The starting design was a 63-residue minibinder that laid three helices against a PIN domain nuclease, the target, from a Bacteroidota toxin-antitoxin system.

Target: MELLLDTHALLWFYSGDSALSDKAQRLIRGSGTRCYLSVASLWEITIKLGLGKLKLDSGIPDLFHFIERNHIEVLQIEFEHLIQLQQLPDIHRDPFDRLIISQARAENLPVVSKDLFFSSYDVVTVWE

Starting design: MSEYNSKFLKFLAKEGSPESKEIMKRYFAQEENGWDIEEAKELLKMMVKYLKKIQKKFEKKNQ

Predicted starting complex, target first:
Amino acid sequence: MELLLDTHALLWFYSGDSALSDKAQRLIRGSGTRCYLSVASLWEITIKLGLGKLKLDSGIPDLFHFIERNHIEVLQIEFEHLIQLQQLPDIHRDPFDRLIISQARAENLPVVSKDLFFSSYDVVTVWE
Amino acid sequence: MSEYNSKFLKFLAKEGSPESKEIMKRYFAQEENGWDIEEAKELLKMMVKYLKKIQKKFEKKNQ
């Protein structure tokens, strides 16, 4: 099973936060599950940490080790992702979310997200 | 997982260009005041261009 984690899902998984649903946590931890993370989410995290809008007790190096240890693959932006982005309906306007949605559509990946707006873009959403 | 991802993560964490600051200034203004469709589209274009530029810089430096 292959899953794209949105930014919040990654951070909740990293911190062991109960805001990550039991189903999402079981699927992410499942043997044979491959998890992906957008480069856009990494950029969002880096910037928010630098501006003090996000706190990580152990800092960025520990988050990087966690991503590597859990075999989370980083998705760069590819041409096929930009094709999907150009076709995306103007339902949700947050640029980070729109980029993640476009990548999920192009790669045919279910997204682990609490946000139900993903289903409005014909993206399978994993939460409950 | 890959050595590429680990090196890229470290590279991305050190980036702090005036371009990235301008994008984020406009992003937070929209997040606080509400999203305008035309501004959201323009910011998205700027973000994609910036992220691809960073990827290219990383690959050139590490290859």
């Amino acid at each position: 099973m292959e899953l794209l984690l949105d930014t919040h899902a990654l951070l909740w998984f990293y911190s062991g936060d109960s805001a990550l649903s039991d189903k999402a946590q079981r699927l992410i931890r499942g043997s044979g599950t491959r998890c992906y993370l957008s480069v856009a989410s990494l950029w969002e995290i880096t910037i928010k940490l630098g501006l003090g809008k996000l706190k990580l007790d152990s800092g960025i190096p520990d988050l990087f080790h966690f991503i590597e240890r859990n075999h989370i693959e980083v998705l760069q932006i590819e041409f096929e992702h930009l094709i999907q982005l150009q076709q995306l309906p103007d339902i949700h306007r947050d640029p980070f979310d729109r980029l993640i949605i476009s990548q999920a559509r192009a790669e045919n990946l279910p997204v682990v997200s609490k946000d139900l707006f993903f289903s409005s873009y014909d993206v399978v959403t994993v939460w409950e | 997982m890959s050595e590429y991802n680990s090196k890229f993560l470290k590279f991305l964490a050190k980036e702090g260009s005036p371009e990235s600051k301008e994008i984020m200034k406009r992003y937070f203004a929209q997040e606080e005041n509400g999203w305008d469709i035309e501004e959201a589209k323009e910011l998205l274009k700027m973000m994609v261009k910036y992220l691809k530029k960073i990827q290219k810089k990383f690959e050139k430096k590490n290859q």

The binder's first helix covered the target's Leu42, Phe64 and Val74. Its second and third helices flanked the target's Trp43, Pro95 and Phe96, and the loop between them rested on the target's Arg93. Every structure and binding outcome described here was computed rather than measured. Each design made substitutions in the reference, the best binder up to that point.

## Design 1

With glutamate swapped in for Ala13 and leucine for Phe28, the binder ended up a stronger one in the prediction. Glu13 stayed on the target's Phe64 and traded Ile60 for Pro61. The smaller Leu28 kept only the target's Lys53, but binder Met24 and Lys25 covered what it had vacated on the target's Lys48 and Leu51. Neither substitution could be credited alone, and both went into the new reference.

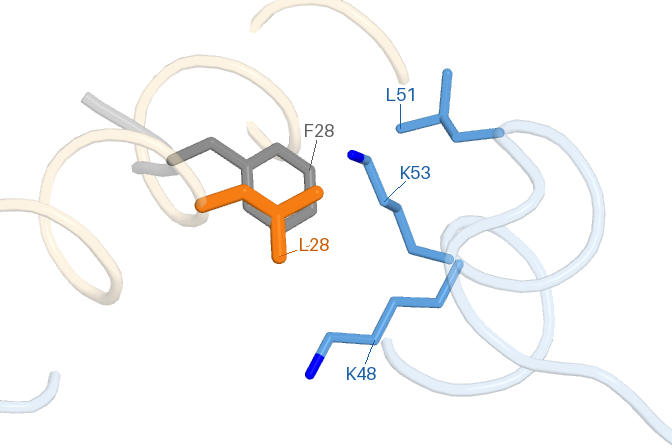
Leucine in place of Phe28 beside the target's Lys48, Leu51 and Lys53, with the old side chain gray, the new one orange and target residues blue. In every panel, a dashed line is a polar contact in that particular model; a bond that most other predictions lack is treated as absent in the text.

## Design 2

Phenylalanine in place of Val48, with isoleucine in place of Leu51, was likely a large setback. The binder's Leu51 had nestled among the target's Val39, Ala40, Trp43 and Ile77, and isoleucine reached only the last two. Phe48 added a contact with the target's Ile77, but binder Lys52 and Gln55 lost packing. Branching close to the backbone and extra bulk nearby may both have unseated the third helix.

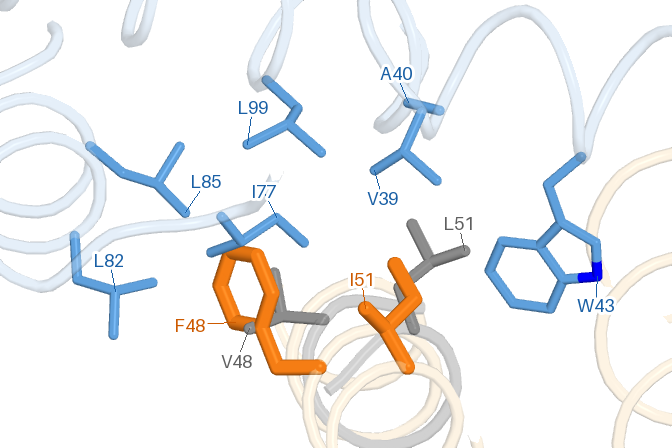
Isoleucine at 51 and phenylalanine at 48, with the target's Val39, Ala40, Trp43, Ile77 and Leu82.

## Design 3

Carrying arginine in place of Tyr27 and isoleucine in place of Leu51, the modelled complex appeared far less stable than the reference. The binder could not be placed reliably. Its Tyr27 had hydrogen-bonded to the target's Asp94 and lain against Pro95 and Phe96, and a flexible, charged arginine was probably a poor stand-in for that ring, though the isoleucine was equally suspect.

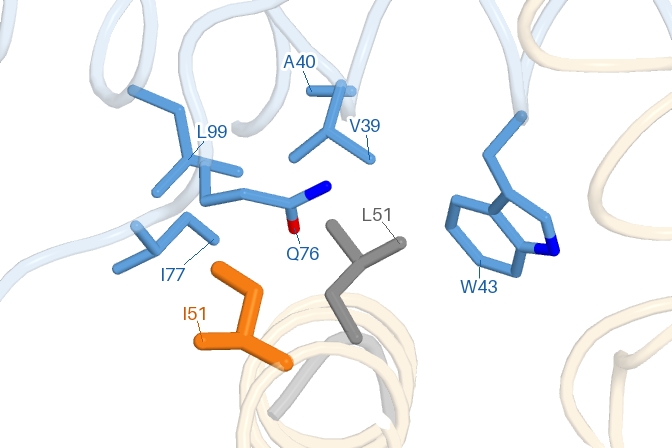
Isoleucine at 51, laid onto the reference pose near the target's Val39, Ala40, Trp43 and Ile77.

## Design 4

There was reason to expect that alanine in place of Lys21, lysine in place of Glu31 and glutamate in place of Lys52 made binding much weaker. Position 31 merely exchanged one like-charged neighbour on the target, Asp94, for another, Lys48. Glu52 lost the lysine's packing and backbone hydrogen bond at the target's Ile77, plausibly a real cost. Position 21 remained on the fringe.

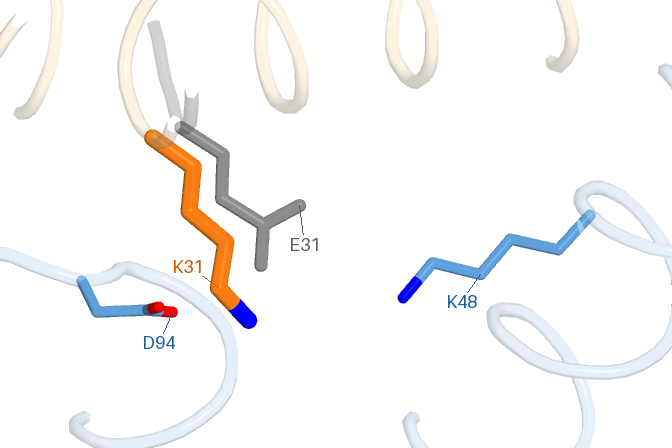
Lysine at 31, with the target's Lys48 and Asp94.

## Design 5

Predicted binding with aspartate in place of Asn5, phenylalanine in place of Leu9 and valine in place of Ile23 worsened. Asp5 gained a hydrogen bond to the target's Val74 backbone, and Val23 stayed on Trp43. Phe9, however, shifted from the target's Ile67 and Glu68 toward Ile60, and binder Ser6 lost its hydrogen bond to Glu68. The larger ring may have nudged the first helix.

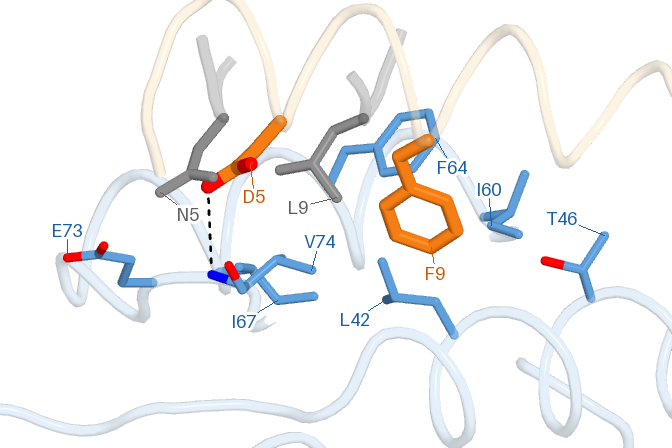
Phenylalanine at 9 and aspartate at 5, with the target's Leu42, Ile60, Phe64, Ile67 and Val74.

## Design 6

Swapping in glutamate for Tyr4 and alanine for both Ile23 and Leu51 left a far weaker predicted binder, with no dependable pose. Tyr4 had only grazed the target, but the other two side chains had both leaned on its Trp43. Cutting them to methyl groups presumably stripped much of the hydrophobic cover from that indole.

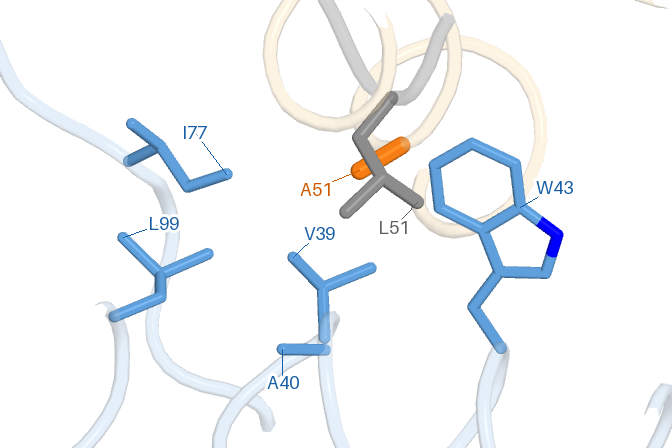
Alanine at 51, with the target's Val39, Ala40, Trp43 and Ile77.

## Design 7

Phenylalanine in place of Leu28, with valine in place of both Ile37 and Ala40, was likely an improvement. The restored ring again spanned the target's Lys48, Leu51 and Lys53, taking over from binder Met24 and Lys25. Both valines packed on the target's Arg93, which their predecessors had only brushed, probably helped by the aliphatic stretch of its side chain. The credit was shared, and this became the reference.

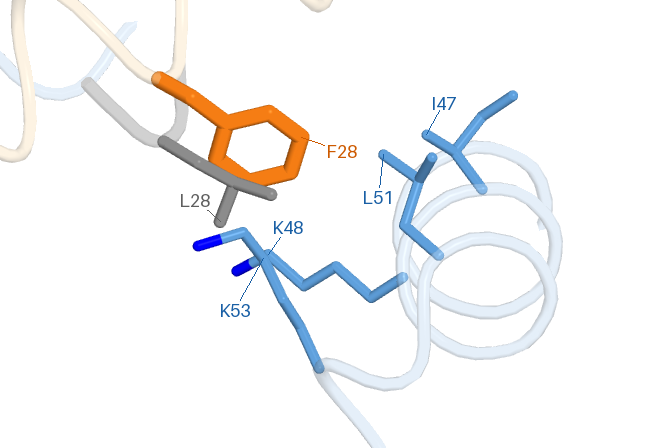
Phenylalanine at 28, with the target's Lys48, Leu51 and Lys53.

## Design 8

With leucine in place of Tyr27 and methionine in place of Leu51, the complex appeared much less stable in the model. Leu27 still touched the target's Pro95 and Phe96 but could not hydrogen-bond to Asp94, while Met51 let go of the target's Val39. Extra packing along the first helix did not compensate. Simply staying hydrophobic at both sites seemed insufficient.

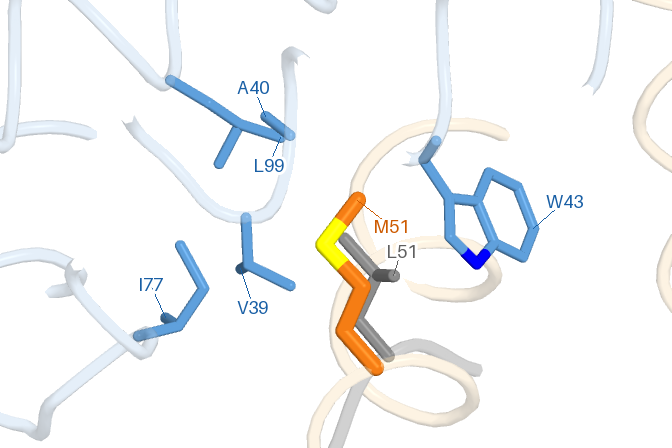
Methionine at 51, with the target's Val39, Ala40, Trp43 and Ile77.

## Design 9

Phenylalanine in place of Tyr4 and glutamate in place of Asn5 were expected to weaken binding greatly. No trustworthy pose emerged. Tyr4 had scarcely reached the target's Gln76 and Asn5 had simply rested on its Val74, so the old contacts did not explain a loss this large.

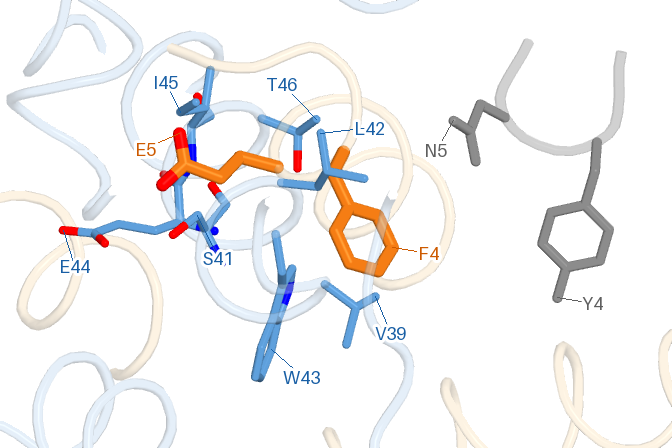
Phenylalanine at 4 and glutamate at 5, laid onto the reference pose, with the target's Val39, Leu42 and Trp43.

## Design 10

Computed binding with glutamine in place of Glu31 and aspartate in place of Tyr50 worsened sharply, and the binder's position became uncertain. Neutralising Glu31 should have eased repulsion from the target's Asp94. That made Asp50 the likelier cause, since it offered a short, charged side chain where tyrosine had packed on the target's Trp43, although the two were not separated.

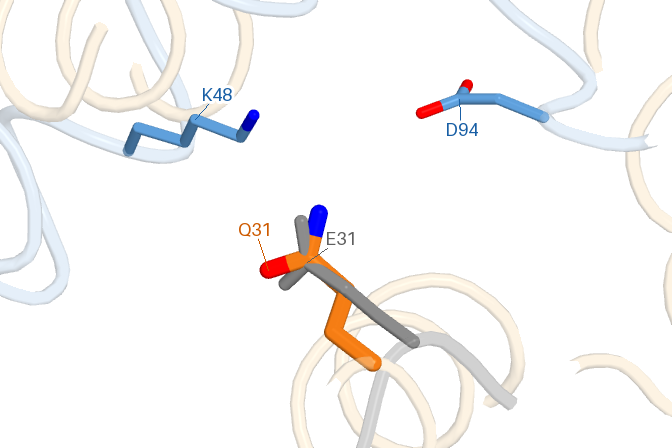
Glutamine at 31, laid onto the reference pose near the target's Lys48 and Asp94.

## Design 11

With arginine swapped in for Leu9, phenylalanine for Tyr27 and glutamine for Val37, the binder came out much weaker in the prediction. Phe27 kept the tyrosine's packing but lacked the hydroxyl that bonded to the target's Asp94. Arg9 lost the target's Leu42, bringing charge to a greasy patch, and Gln37 left the target's Arg93 to hydrogen-bond with Asp90. Any of these could have contributed.

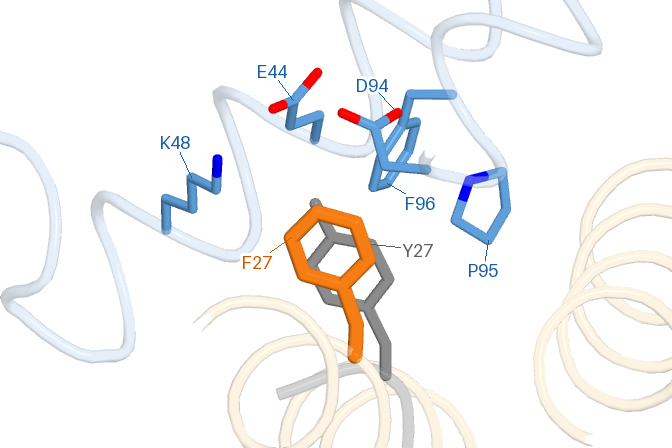
Phenylalanine at 27, with the target's Asp94, Pro95 and Phe96.

## Design 12

Tyrosine in place of Leu44 was likely a major setback on its own. The leucine had fitted among the target's Leu85, Pro95, Arg98 and Leu99, whereas tyrosine touched only Leu85. The pocket apparently suited a compact aliphatic side chain and could not take a long ring with a polar tip.

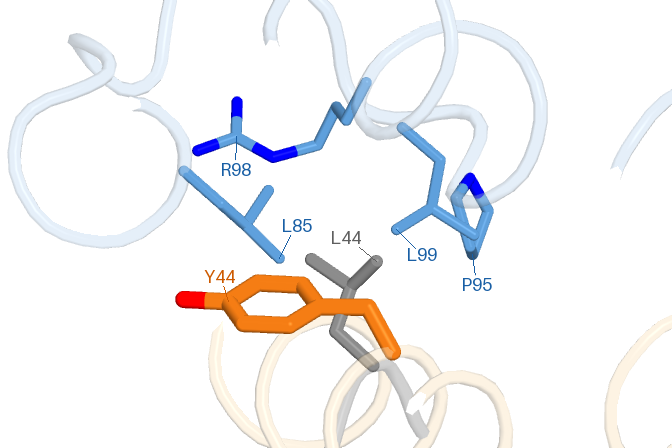
Tyrosine at 44, with the target's Leu85, Pro95, Arg98 and Leu99.

## Design 13

Carrying glutamine in place of Tyr50, the modelled complex appeared far more stable than the reference. Glutamine packed on the target's Trp43, as tyrosine had. Farther away, binder Met1 settled on the target's His71 and Ile72 and binder Asn5 hydrogen-bonded to Glu73, while binder Leu44 lost the target's Arg98. A slimmer, neutral side chain may have let the helices seat better, though the local contact did not explain the gain. This became the reference.

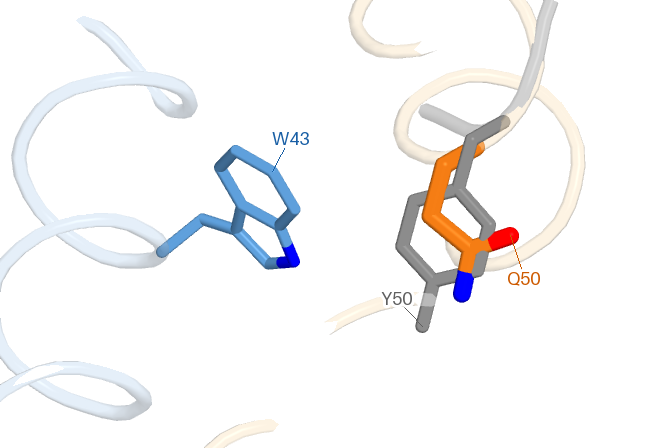
Glutamine at 50, with the target's Trp43.

## Design 14

There was reason to expect much weaker binding from glutamate in place of Asn5 and threonine in place of Tyr27. Thr27 kept only the target's Phe96, its hydroxyl probably too near the backbone to reach Asp94. Glu5 exchanged the hydrogen bond to the target's Glu73, now a like charge, for one to the Val74 backbone. Binder Met1 also came off the target's His71 and Ile72.

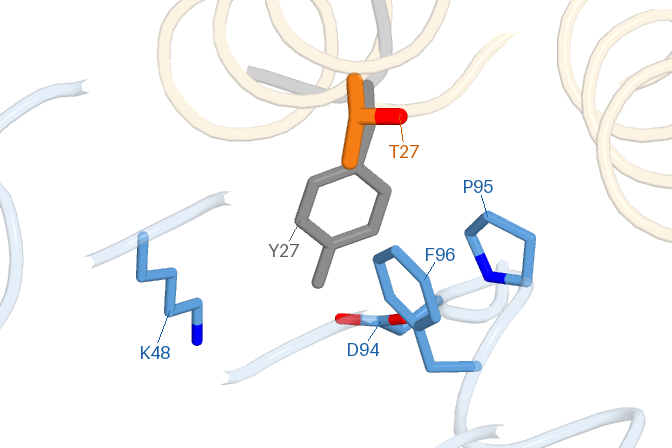
Threonine at 27, with the target's Asp94, Pro95 and Phe96.

## Design 15

Predicted binding with valine in place of Glu13, tyrosine in place of Trp35 and tryptophan in place of Gln50 worsened greatly. Tyr35 preserved the loop's contacts and even added a hydrogen bond to the target's Asp94. But Val13 lost the target's Ile60 and Pro61, and binder Met1 left Ile67 and His71. Trp50 still packed on the target's Trp43, though it restored aromatic bulk, which may have been unwelcome.

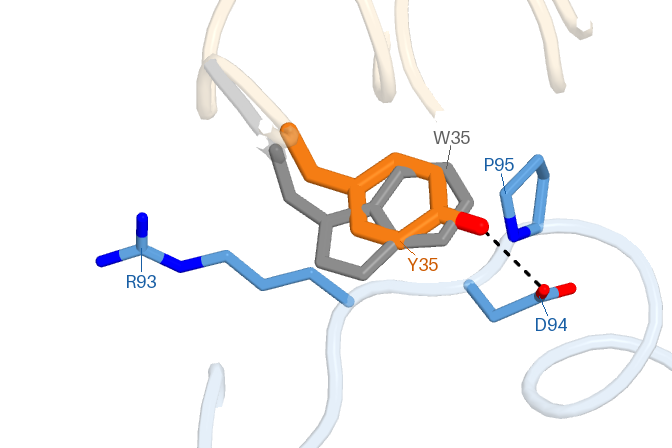
Tyrosine at 35, with the target's Arg93, Asp94 and Pro95.

## Design 16

Swapping in proline for Leu12 and lysine for both Gly16 and Leu51 gave a far weaker predicted binder that found no convincing pose. Proline probably disrupted the first helix where leucine had packed on the target's Leu42 and Phe64. Lys51 would have put a charge into the hydrophobic hollow beside the target's Trp43. Gly16 had made little contact.

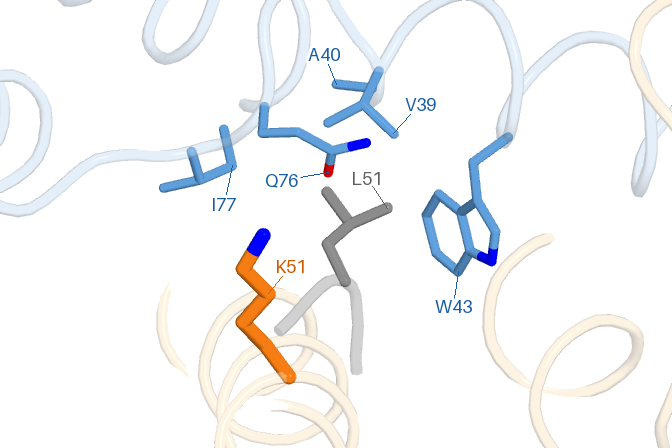
Lysine at 51, laid onto the reference pose near the target's Val39, Ala40, Trp43 and Ile77.

## Design 17

Glutamate in place of Gln50 was likely a setback. It still packed on the target's Trp43, and the only contact lost was the distant backbone hydrogen bond between binder Met1 and the target's His71. Because the two side chains are nearly the same shape, the negative charge seemed responsible, in keeping with the earlier design containing Asp50.

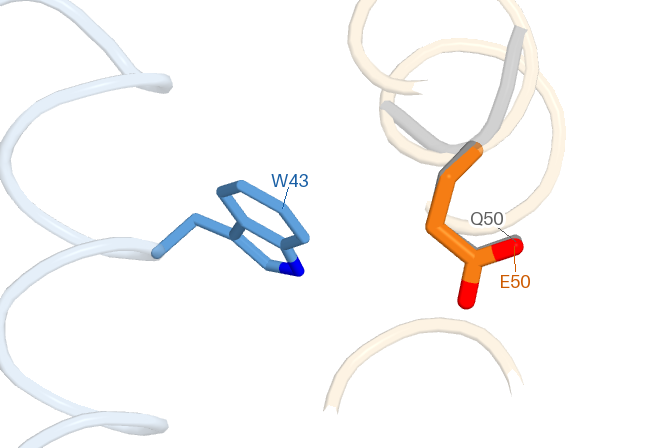
Glutamate at 50, with the target's Trp43.

## Design 18

Carrying valine in place of Met1, leucine in place of Phe8 and glutamate in place of Leu44, the predicted complex appeared far less stable. Val1 had no lasting hold where methionine had covered the target's Ile67, His71 and Ile72, and Leu8 lost the target's Val39 and Gln76. Glu44 formed a salt bridge with the target's Arg98 but gave up Pro95 and Leu99. New polar contacts apparently could not repay the lost packing.

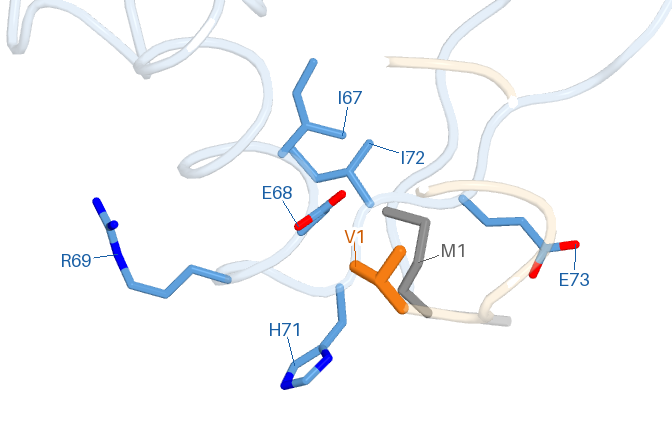
Valine at 1, with the target's Ile67, His71 and Ile72.

## What the predictions favored

The best overall was design 13, whose interface was confidently modelled and whose predicted binding was far better than the start's. It carried glutamate in place of Ala13, valine in place of Ile37 and Ala40, and glutamine in place of Tyr50.

Final design: MSEYNSKFLKFLEKEGSPESKEIMKRYFAQEENGWDVEEVKELLKMMVKQLKKIQKKFEKKNQ

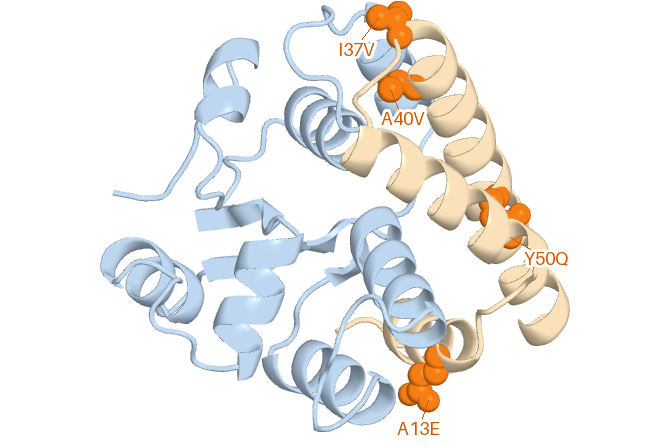
The whole final complex, with the target pale blue, the binder pale orange and side chains that differ from the start as orange spheres.

The predictions favored close-fitting hydrophobic cover around the target's Trp43, Pro95 and Phe96, supplied by binder Ile23, Met24, Leu44, Met47 and Leu51. Leucine suited position 44, where tyrosine alone was very costly. Every design that replaced binder Leu51 or Tyr27 fared far worse, although always with other substitutions. That pointed to leucine beside the target's Val39 and Ile77, and to a ring whose hydroxyl reached its Asp94. At binder position 50, neutral glutamine was preferred to both tyrosine and glutamate.

Around that core, the favored binder kept Met1, Phe8, Leu9 and Leu12 on the target's hydrophobic stretch around Leu42, Phe64 and Val74, with Asn5 bonded to the target's Glu73 and Glu13 beside its Pro61. It also held Trp35 on the target's Arg93 and Lys52 on its Ile77. The predictions argued for avoiding bulk or negative charge at binder positions 44 and 50, charge or proline at the leucine anchors, and new polar contacts bought at the expense of packing.